# Designing a minibinder against YwnH

The target is YwnH, a putative phosphinothricin acetyltransferase from Bacillaceae.

Target sequence: MVDMVMASVQVREMHRSDWERVRDIYKMGIEGGIATFETKAPDWEEWNKSKLTYGRLVAEIKGNVAGWVAITPYSSRQVYKGVVELGIYVDLDFQGNGIGSALIESILKICQKEGVWTIQAGVFPENIASLALHQKFGFNVVGRREKIAQLHGEWKDVLLLEKKI

Starting minibinder: REEILKKIKKMSAEELLQFFKDLLEEGKPKYAQEYAILAVRQGKFSVKDYQKLFKIFAKFFDRYADYF

Predicted complex (target, then binder):
């Protein structure tokens, strides 16, 4: 067995200058076809408007941004202020370096500090790696949304994952 | 493979969960993942079955991170 020498993964706040790299990673997820209903990567204005201003993190390995995480509000209603939805993407060329784990560990700490009490994620059942990652960090499958929407003309199930913090 | 897909179609959710666990224990994480994708597309898994499936894969996640 080869000794695993984990390159130092550094998680930090995303800056505007990271956008082009964040968008490229997002595009890889879109092109993979098992991560999102999006068929086209958004521009900065669309992405920036949709994401909460806190909890925008990037993971660096040897100075390269290799993954990102961001959160959106569940609802504008005040009673749901502590409920957010997680989006996480890792560059396919950097998989196997603990990037997803580092990102989730960091976003959980920030969400707790910010008063979040429930984190949700919608994941295609085919995305086994993402589901295993979320389960590792204590997310549970709370539901299956059967054939909720189409991707390229094909009806897709979505598993609803949830973690209380 | 056609033969593996036929086998998967005939298996219960419980049989599939054991099948994937066996593959992971045998050091075959890529096959386990590929066959799990085929199996989830059959629509056989309840919410509880999905929870079990992902607990099985999560136990092996760090061991096989390079393959997932």

Every structure and outcome here is a computational prediction, not a measurement.

Step 1. The first mutation is Asp66→Tyr, in a binder loop where the aspartate only grazes the target's Gly96. Predicted affinity is about the same, so the starting sequence remains the working design. The tyrosine brushes target residues Gln95 and Gly96, probably too lightly to matter. Elsewhere, binder Arg41 loses its salt bridge to target Glu126.

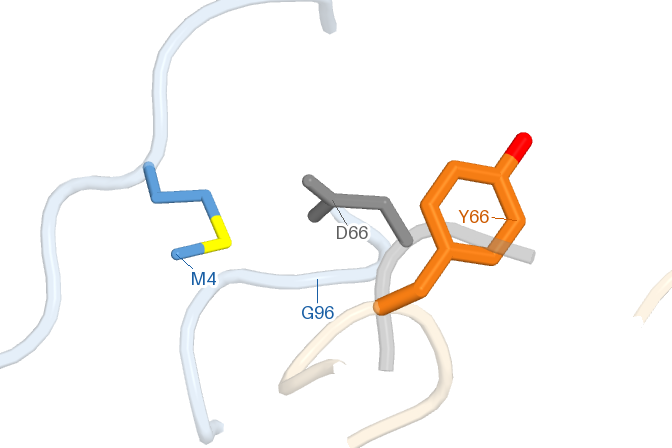
Asp66→Tyr near target Met4 and Gly96, with the old side chain in gray, the new one in orange and target residues in blue. Dashes in these pictures mark polar contacts in a single prediction; a bond that most other predictions lack is treated as absent in the text.

Step 2. Phe54→Asp replaces a ring on the binder's fourth helix that rests against the target's Leu131, Val141 and Leu159. The variant is predicted to bind far more weakly and is dropped. It has no reliable docked structure, but the likely problem is a charge among greasy side chains, where little can compensate for the water it must shed.

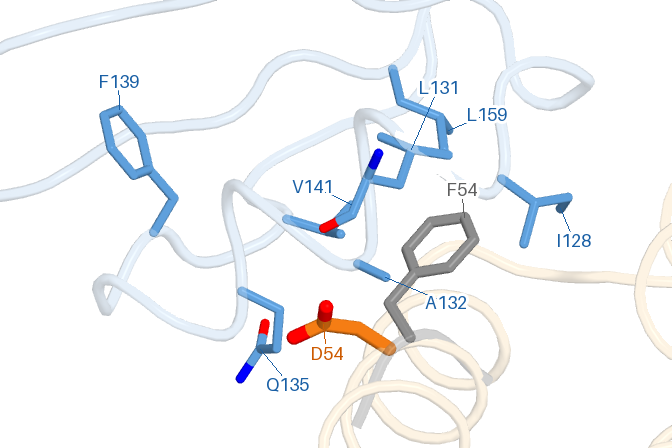
Phe54→Asp, overlaid on the earlier pose, with target Leu131, Val141 and Leu159.

Step 3. Tyr50→Phe + Gln51→Gly alters neighbors on the same helix. Tyr50 lies against target Pro125, Val141 and Leu159, while Gln51 hydrogen-bonds to target Gln135, Asn140 and the backbone of Val141. Predicted affinity decreases, and the pair is discarded. The new pose is uncertain. Glycine cannot make those side-chain hydrogen bonds and tends to loosen helices, though the missing tyrosine hydroxyl could also contribute.

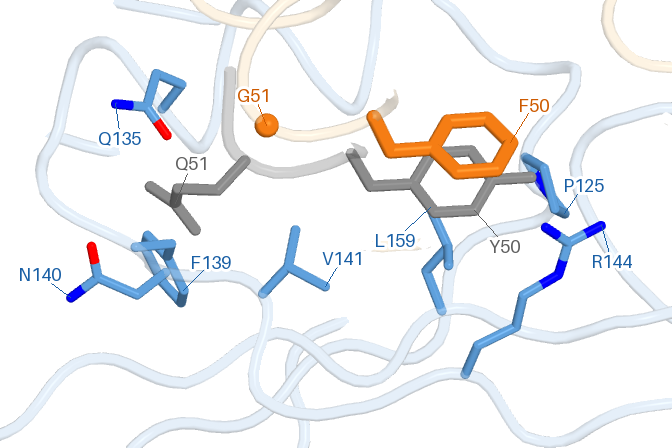
Tyr50→Phe + Gln51→Gly with target Pro125, Gln135, Asn140, Val141 and Leu159.

Step 4. Next comes Leu53→Val + Lys55→Arg + Phe68→Tyr. Lys55 leans on the target's Gln135, while Leu53 only skims its Ile128 and the terminal Phe68 its Gln95 and Ala129. This is a poorer predicted binder, so none of the mutations stays. Each looks conservative, although valine suits a helix less well than leucine. Without a dependable pose, the cause remains open.

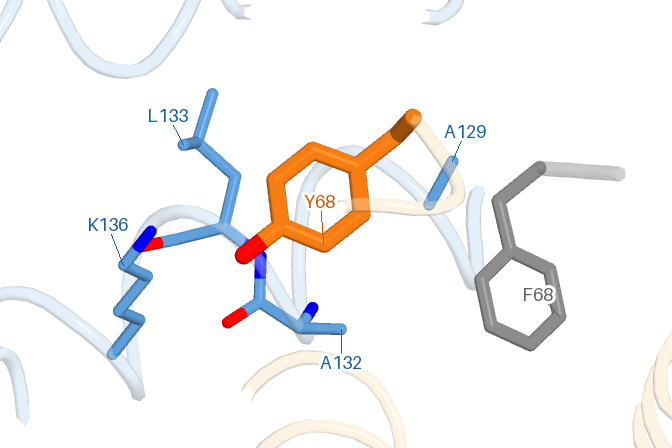
Phe68→Tyr, overlaid on the earlier pose, with target Ala129, Ala132, Leu133 and Lys136.

Step 5. Phe54→Trp enlarges the ring that meets target Leu131, Val141 and Leu159. The design is predicted to bind more weakly, and phenylalanine stays. The model cannot place this variant with confidence. Since tryptophan is still largely hydrophobic, the result suggests that the site has little room for extra bulk.

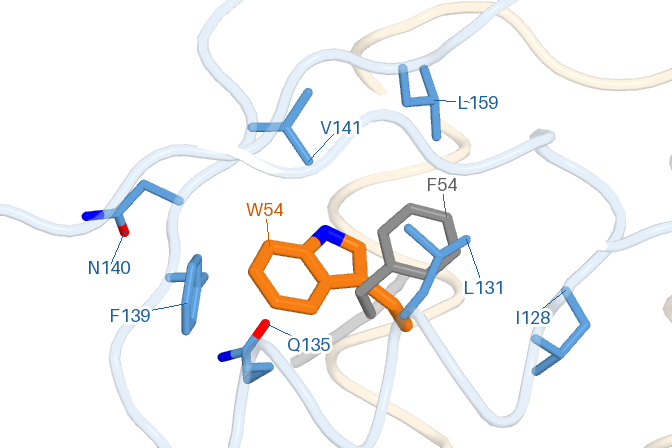
Phe54→Trp among target Ile128, Leu131, Gln135, Val141 and Leu159.

Step 6. Arg41→Lys + Ala58→His touches both interface helices. Arg41, on the third, forms a salt bridge with target Glu126, and Ala58, on the fourth, sits against target Ala132 and Gln135. Predicted affinity falls and the working design is unchanged. No clear pose emerges. Histidine may crowd the target helix, or lysine may pair less well with the glutamate.

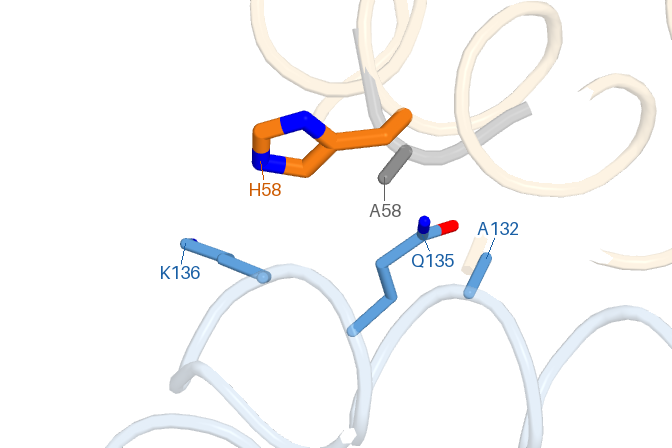
Ala58→His beside target Ala132, Gln135 and Lys136.

Step 7. Phe61→Met swaps out a ring on the fourth helix that contacts the target's Ala132 and Leu133. The result is predicted to bind more tightly and becomes the working design. Methionine keeps those contacts and also reaches target Lys136, as binder Ala58 now does, while binder Phe54 slips off target Val141. A flexible, unbranched chain probably follows this helical surface better than a rigid ring.

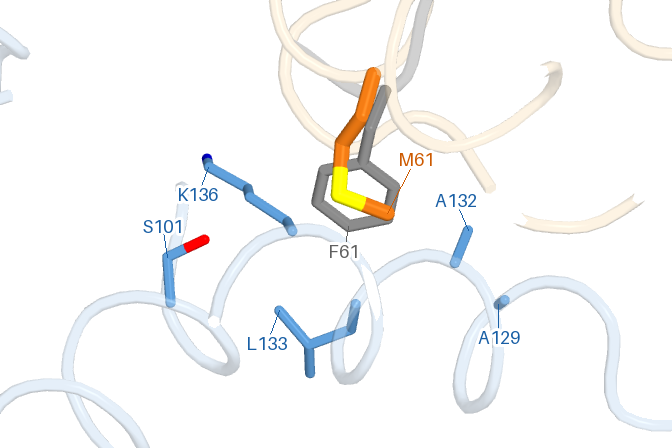
Phe61→Met with target Ala129, Ala132, Leu133 and Lys136.

Step 8. In Phe45→Met + Phe57→Tyr, the first residue is in a binder loop and hydrogen-bonds through its backbone to target Arg144. The second presses on target Ile128. Predicted affinity drops sharply, and both are rejected. With no trustworthy pose, the reasons are guesses: the new hydroxyl may be unwelcome beside the nonpolar isoleucine, or the loop may need its phenylalanine to hold its shape.

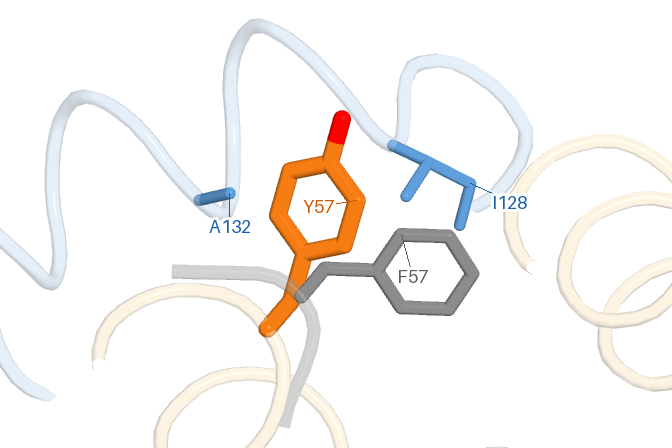
Phe57→Tyr next to target Ile128 and Ala132.

Step 9. Gln51→Asn shortens the amide side chain that bonds to the target's Gln135, Asn140 and Val141 backbone. Predicted affinity is essentially unchanged, and the mutation is not adopted here. Asparagine gives up Gln135 and Asn140 but keeps the backbone bond and nestles against Val141, which binder Phe54 also regains. Closer packing may offset the lost polar contacts.

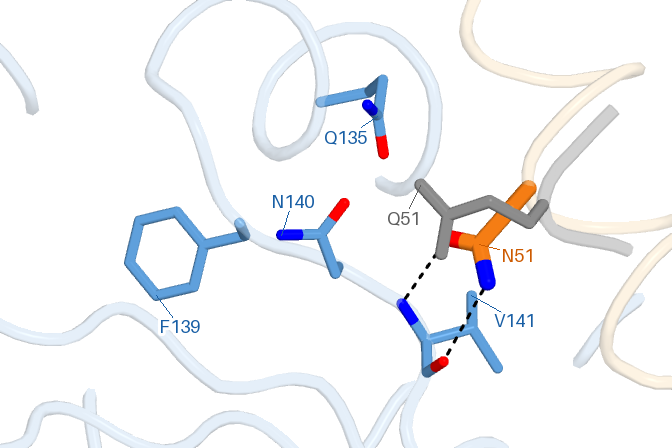
Gln51→Asn with target Gln135, Phe139, Asn140 and Val141.

Step 10. Gly43→Tyr adds a large side chain to a binder loop that only just reaches target Arg144. The variant is predicted to bind about as well, so glycine stays. The tyrosine finds no lasting partner on the target, which may explain its indifference. Binder Lys44 gains a salt bridge to target Asp157 and some packing shifts elsewhere, without net benefit.

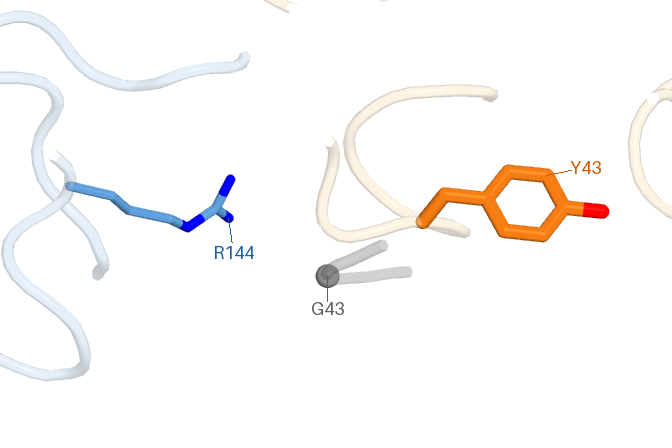
Gly43→Tyr near target Arg144.

Step 11. The mutations are Ile37→Arg + Ala58→Asp + Met61→Tyr. Ile37 touches target Glu126, while Ala58 and Met61 together cover target Ala132, Leu133, Gln135 and Lys136. This is a much poorer predicted binder and is set aside. Its pose is unresolved. Although the new charges could in principle pair with Glu126 and Lys136, aspartate may be costly in a snug spot, and tyrosine brings a rigid ring back to position 61.

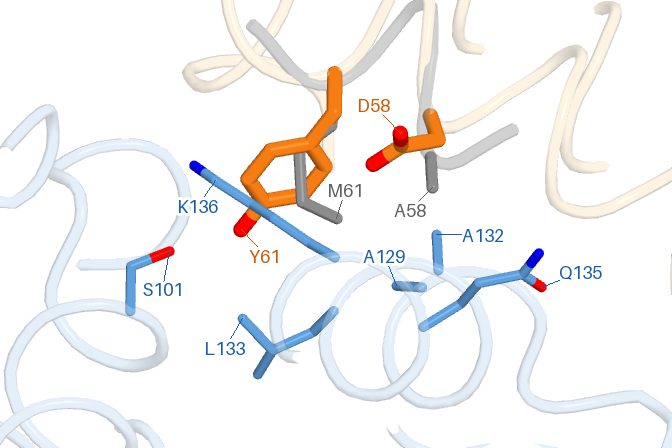
Met61→Tyr and Ala58→Asp facing target Ala132, Leu133, Gln135 and Lys136.

Step 12. Val40→Met + Lys55→Glu changes a valine seated on the target's Pro125 and Glu126 and a lysine lying along its Gln135. Predicted affinity decreases, so neither is kept. Glu55 still meets Gln135, and Met40 holds Pro125 but trades Glu126 for Ile128. Among other shifts, binder Ala36 and Arg41 lose their packing against target Ile128 and Glu126, respectively. The longer methionine may displace the third helix, though the charge reversal could matter too.

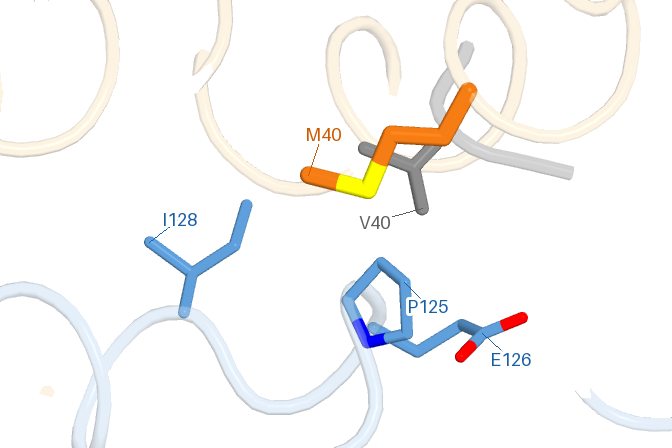
Val40→Met with target Pro125, Glu126 and Ile128.

Step 13. Ala36→Arg + Arg41→Tyr acts on the third helix, where Ala36 sits against target Ile128 and Arg41 pairs with target Glu126. The design is predicted to bind far more weakly and goes no further. No convincing complex is modelled. Plausibly, a long, charged arginine does not fit the alanine's nonpolar spot, and tyrosine cannot supply the salt bridge.

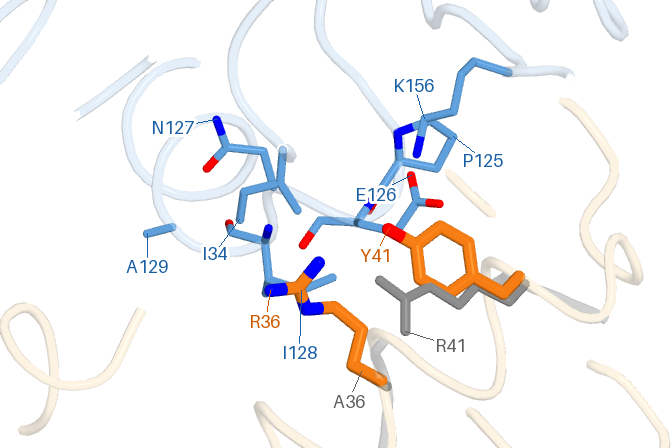
Ala36→Arg + Arg41→Tyr, overlaid on the earlier pose, with target Pro125, Glu126 and Ile128.

Step 14. Phe54→Tyr + Asp66→Glu is next. In the working design, Phe54 contacts target Leu131 and Leu159, and Asp66 lies against target Gly98 and forms a salt bridge with Lys136. Predicted affinity goes down, and the pair is dropped. Tyr54 keeps both leucines, adds target Ile128 and hydrogen-bonds to the backbone of target Pro125. Glu66 loses the salt bridge and makes a backbone-to-backbone bond with target Gly96. The new bonds may not repay the lost ion pair or the added bulk at 54.

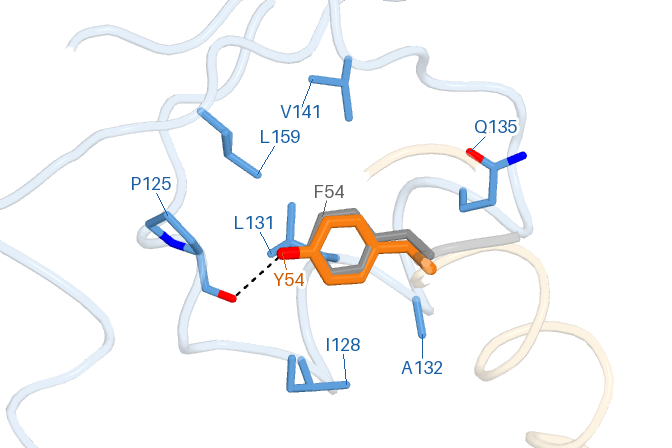
Phe54→Tyr with target Pro125, Ile128, Leu131 and Leu159.

Step 15. Arg1→Ser + Gln51→Asn + Asp66→Glu combines two earlier mutations with one at the binder's N-terminus. Arg1 has no stable target contact, Gln51 bonds to target Gln135, Asn140 and Val141, and Asp66 meets target Gly98 and Lys136. This is a better predicted binder, and all three enter the working design. Asn51 again bonds to and rests on Val141, which binder Phe54 regains. Ser1 stays clear of the target, and Glu66 merely brushes its Gly96. Gln51→Asn was neutral alone, and these contacts do not explain the gain.

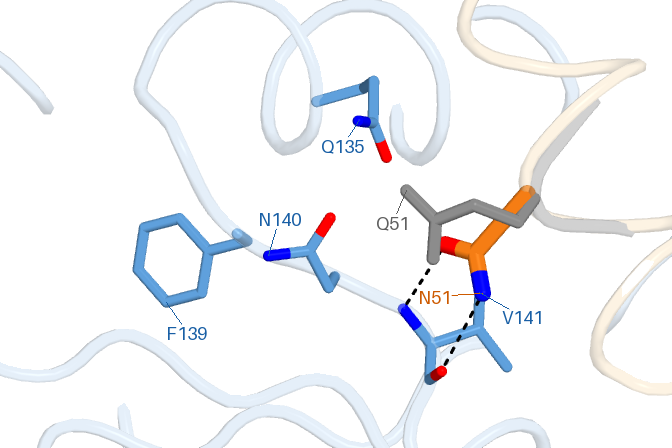
Gln51→Asn beside target Gln135, Asn140 and Val141.

Step 16. Leu38→Glu changes a third-helix residue with no persistent target contact. The variant is predicted to bind more weakly, so leucine stays. The glutamate does not engage the target either, but binder Arg41 loses its salt bridge to target Glu126. A negative charge one turn away may divert the arginine, or the leucine may support the binder's fold.

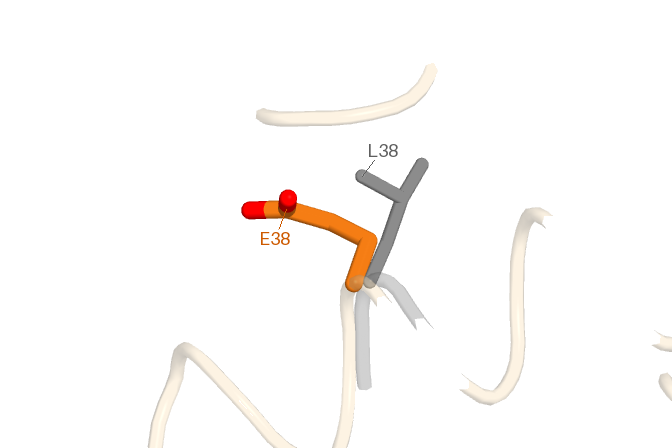
Leu38→Glu, with no target residue close enough to be drawn.

Step 17. Ile37→Val + Phe54→Ala trims two side chains. Ile37 touches target Glu126, and Phe54 now contacts target Ile128, Leu131, Gln135, Val141 and Leu159. Predicted affinity increases greatly, and this becomes the working design. Val37 keeps Glu126, while Ala54 retains only Leu131 and Gln135. Removing the ring may let the helix settle more comfortably without introducing a charge, which would fit the earlier results with aspartate, tryptophan and tyrosine. Neither mutation is tested alone, however, so the credit belongs to the pair.

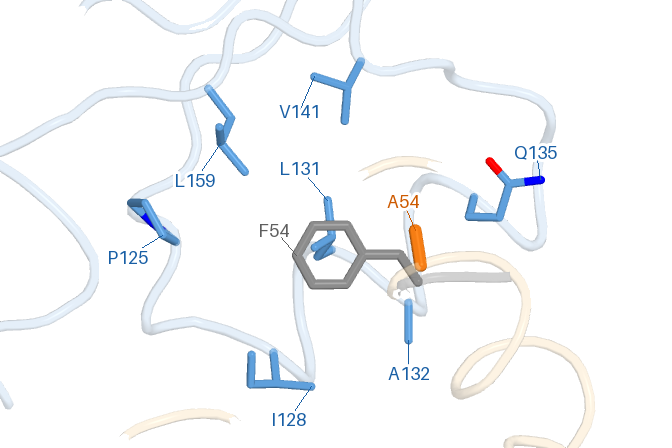
Phe54→Ala with target Ile128, Leu131, Gln135, Val141 and Leu159.

Step 18. Gln33→Asn + Val47→Ile + Glu66→Asp alters binder residues that contact, respectively, target Ile128, target Val141 and Gly143, and the fringe around target Gly96. Predicted affinity holds about steady, and the working design stands. Asn33 and Ile47 keep their predecessors' partners, and Asp66 only skims Gly96. These positions seem to tolerate close chemical relatives.

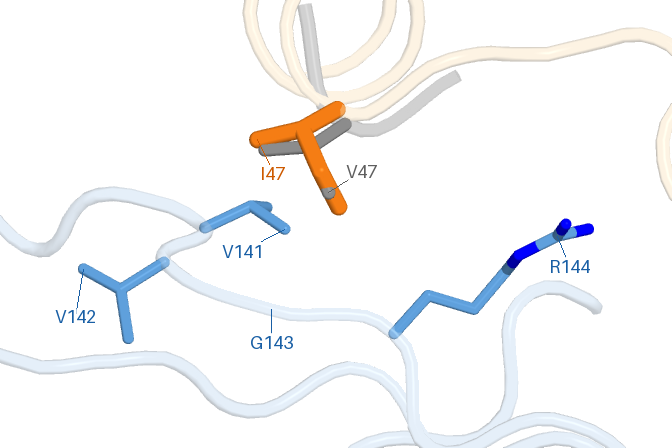
Val47→Ile along target Val141, Val142, Gly143 and Arg144.

The best design overall is the one from step 17, carrying Arg1→Ser + Ile37→Val + Gln51→Asn + Phe54→Ala + Phe61→Met + Asp66→Glu. It is predicted to bind far more tightly than the starting minibinder, with a confidently modelled interface.

Final minibinder: SEEILKKIKKMSAEELLQFFKDLLEEGKPKYAQEYAVLAVRQGKFSVKDYNKLAKIFAKFMDRYAEYF

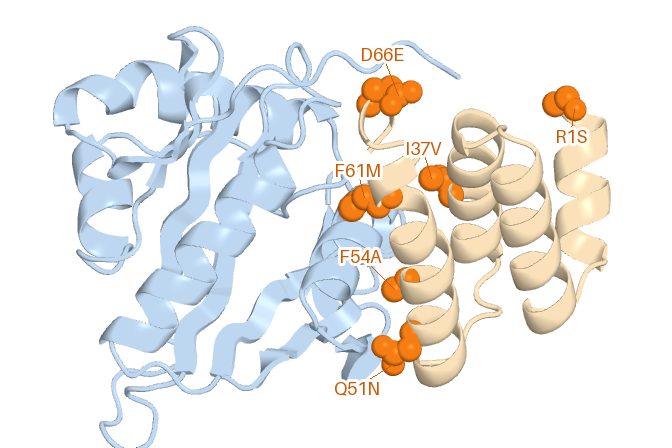
The final complex, with the target in pale blue, the binder in pale orange and side chains that differ from the start as orange spheres.

On this target, the predictions favor a close, mostly nonpolar fit along the helix from Ile128 to Lys136. The binder's fourth helix provides it with small alanines at 54 and 58, Phe57 against target Ile128, and a flexible methionine at 61, the only mutation to raise predicted affinity on its own. Beside that patch, binder Tyr50 covers target Pro125, Val141 and Leu159, and valine or isoleucine at 47 lies on the target strand. An amide at 51, either asparagine or glutamine, bonds to that strand's backbone at Val141.

On the third helix, the predictions favor compact side chains, with Ala36, Val37 and Val40 meeting the target's Pro125, Glu126 and Ile128. Salt bridges flank the packing, from binder Arg41 to target Glu126 and from binder Asp62 to target Lys136, though Asp62 is never varied. Binder loop positions 43 and 66 appear forgiving.

The predictions most clearly disfavor aspartate or tryptophan at binder position 54 and glutamate at 38. Larger or charged residues at 36, 40 and 58, a hydroxyl at 57, glycine at 51 and replacements for Arg41 also look risky, although each is seen only alongside other mutations. Here, a comfortable fit seems to count for more than extra contacts.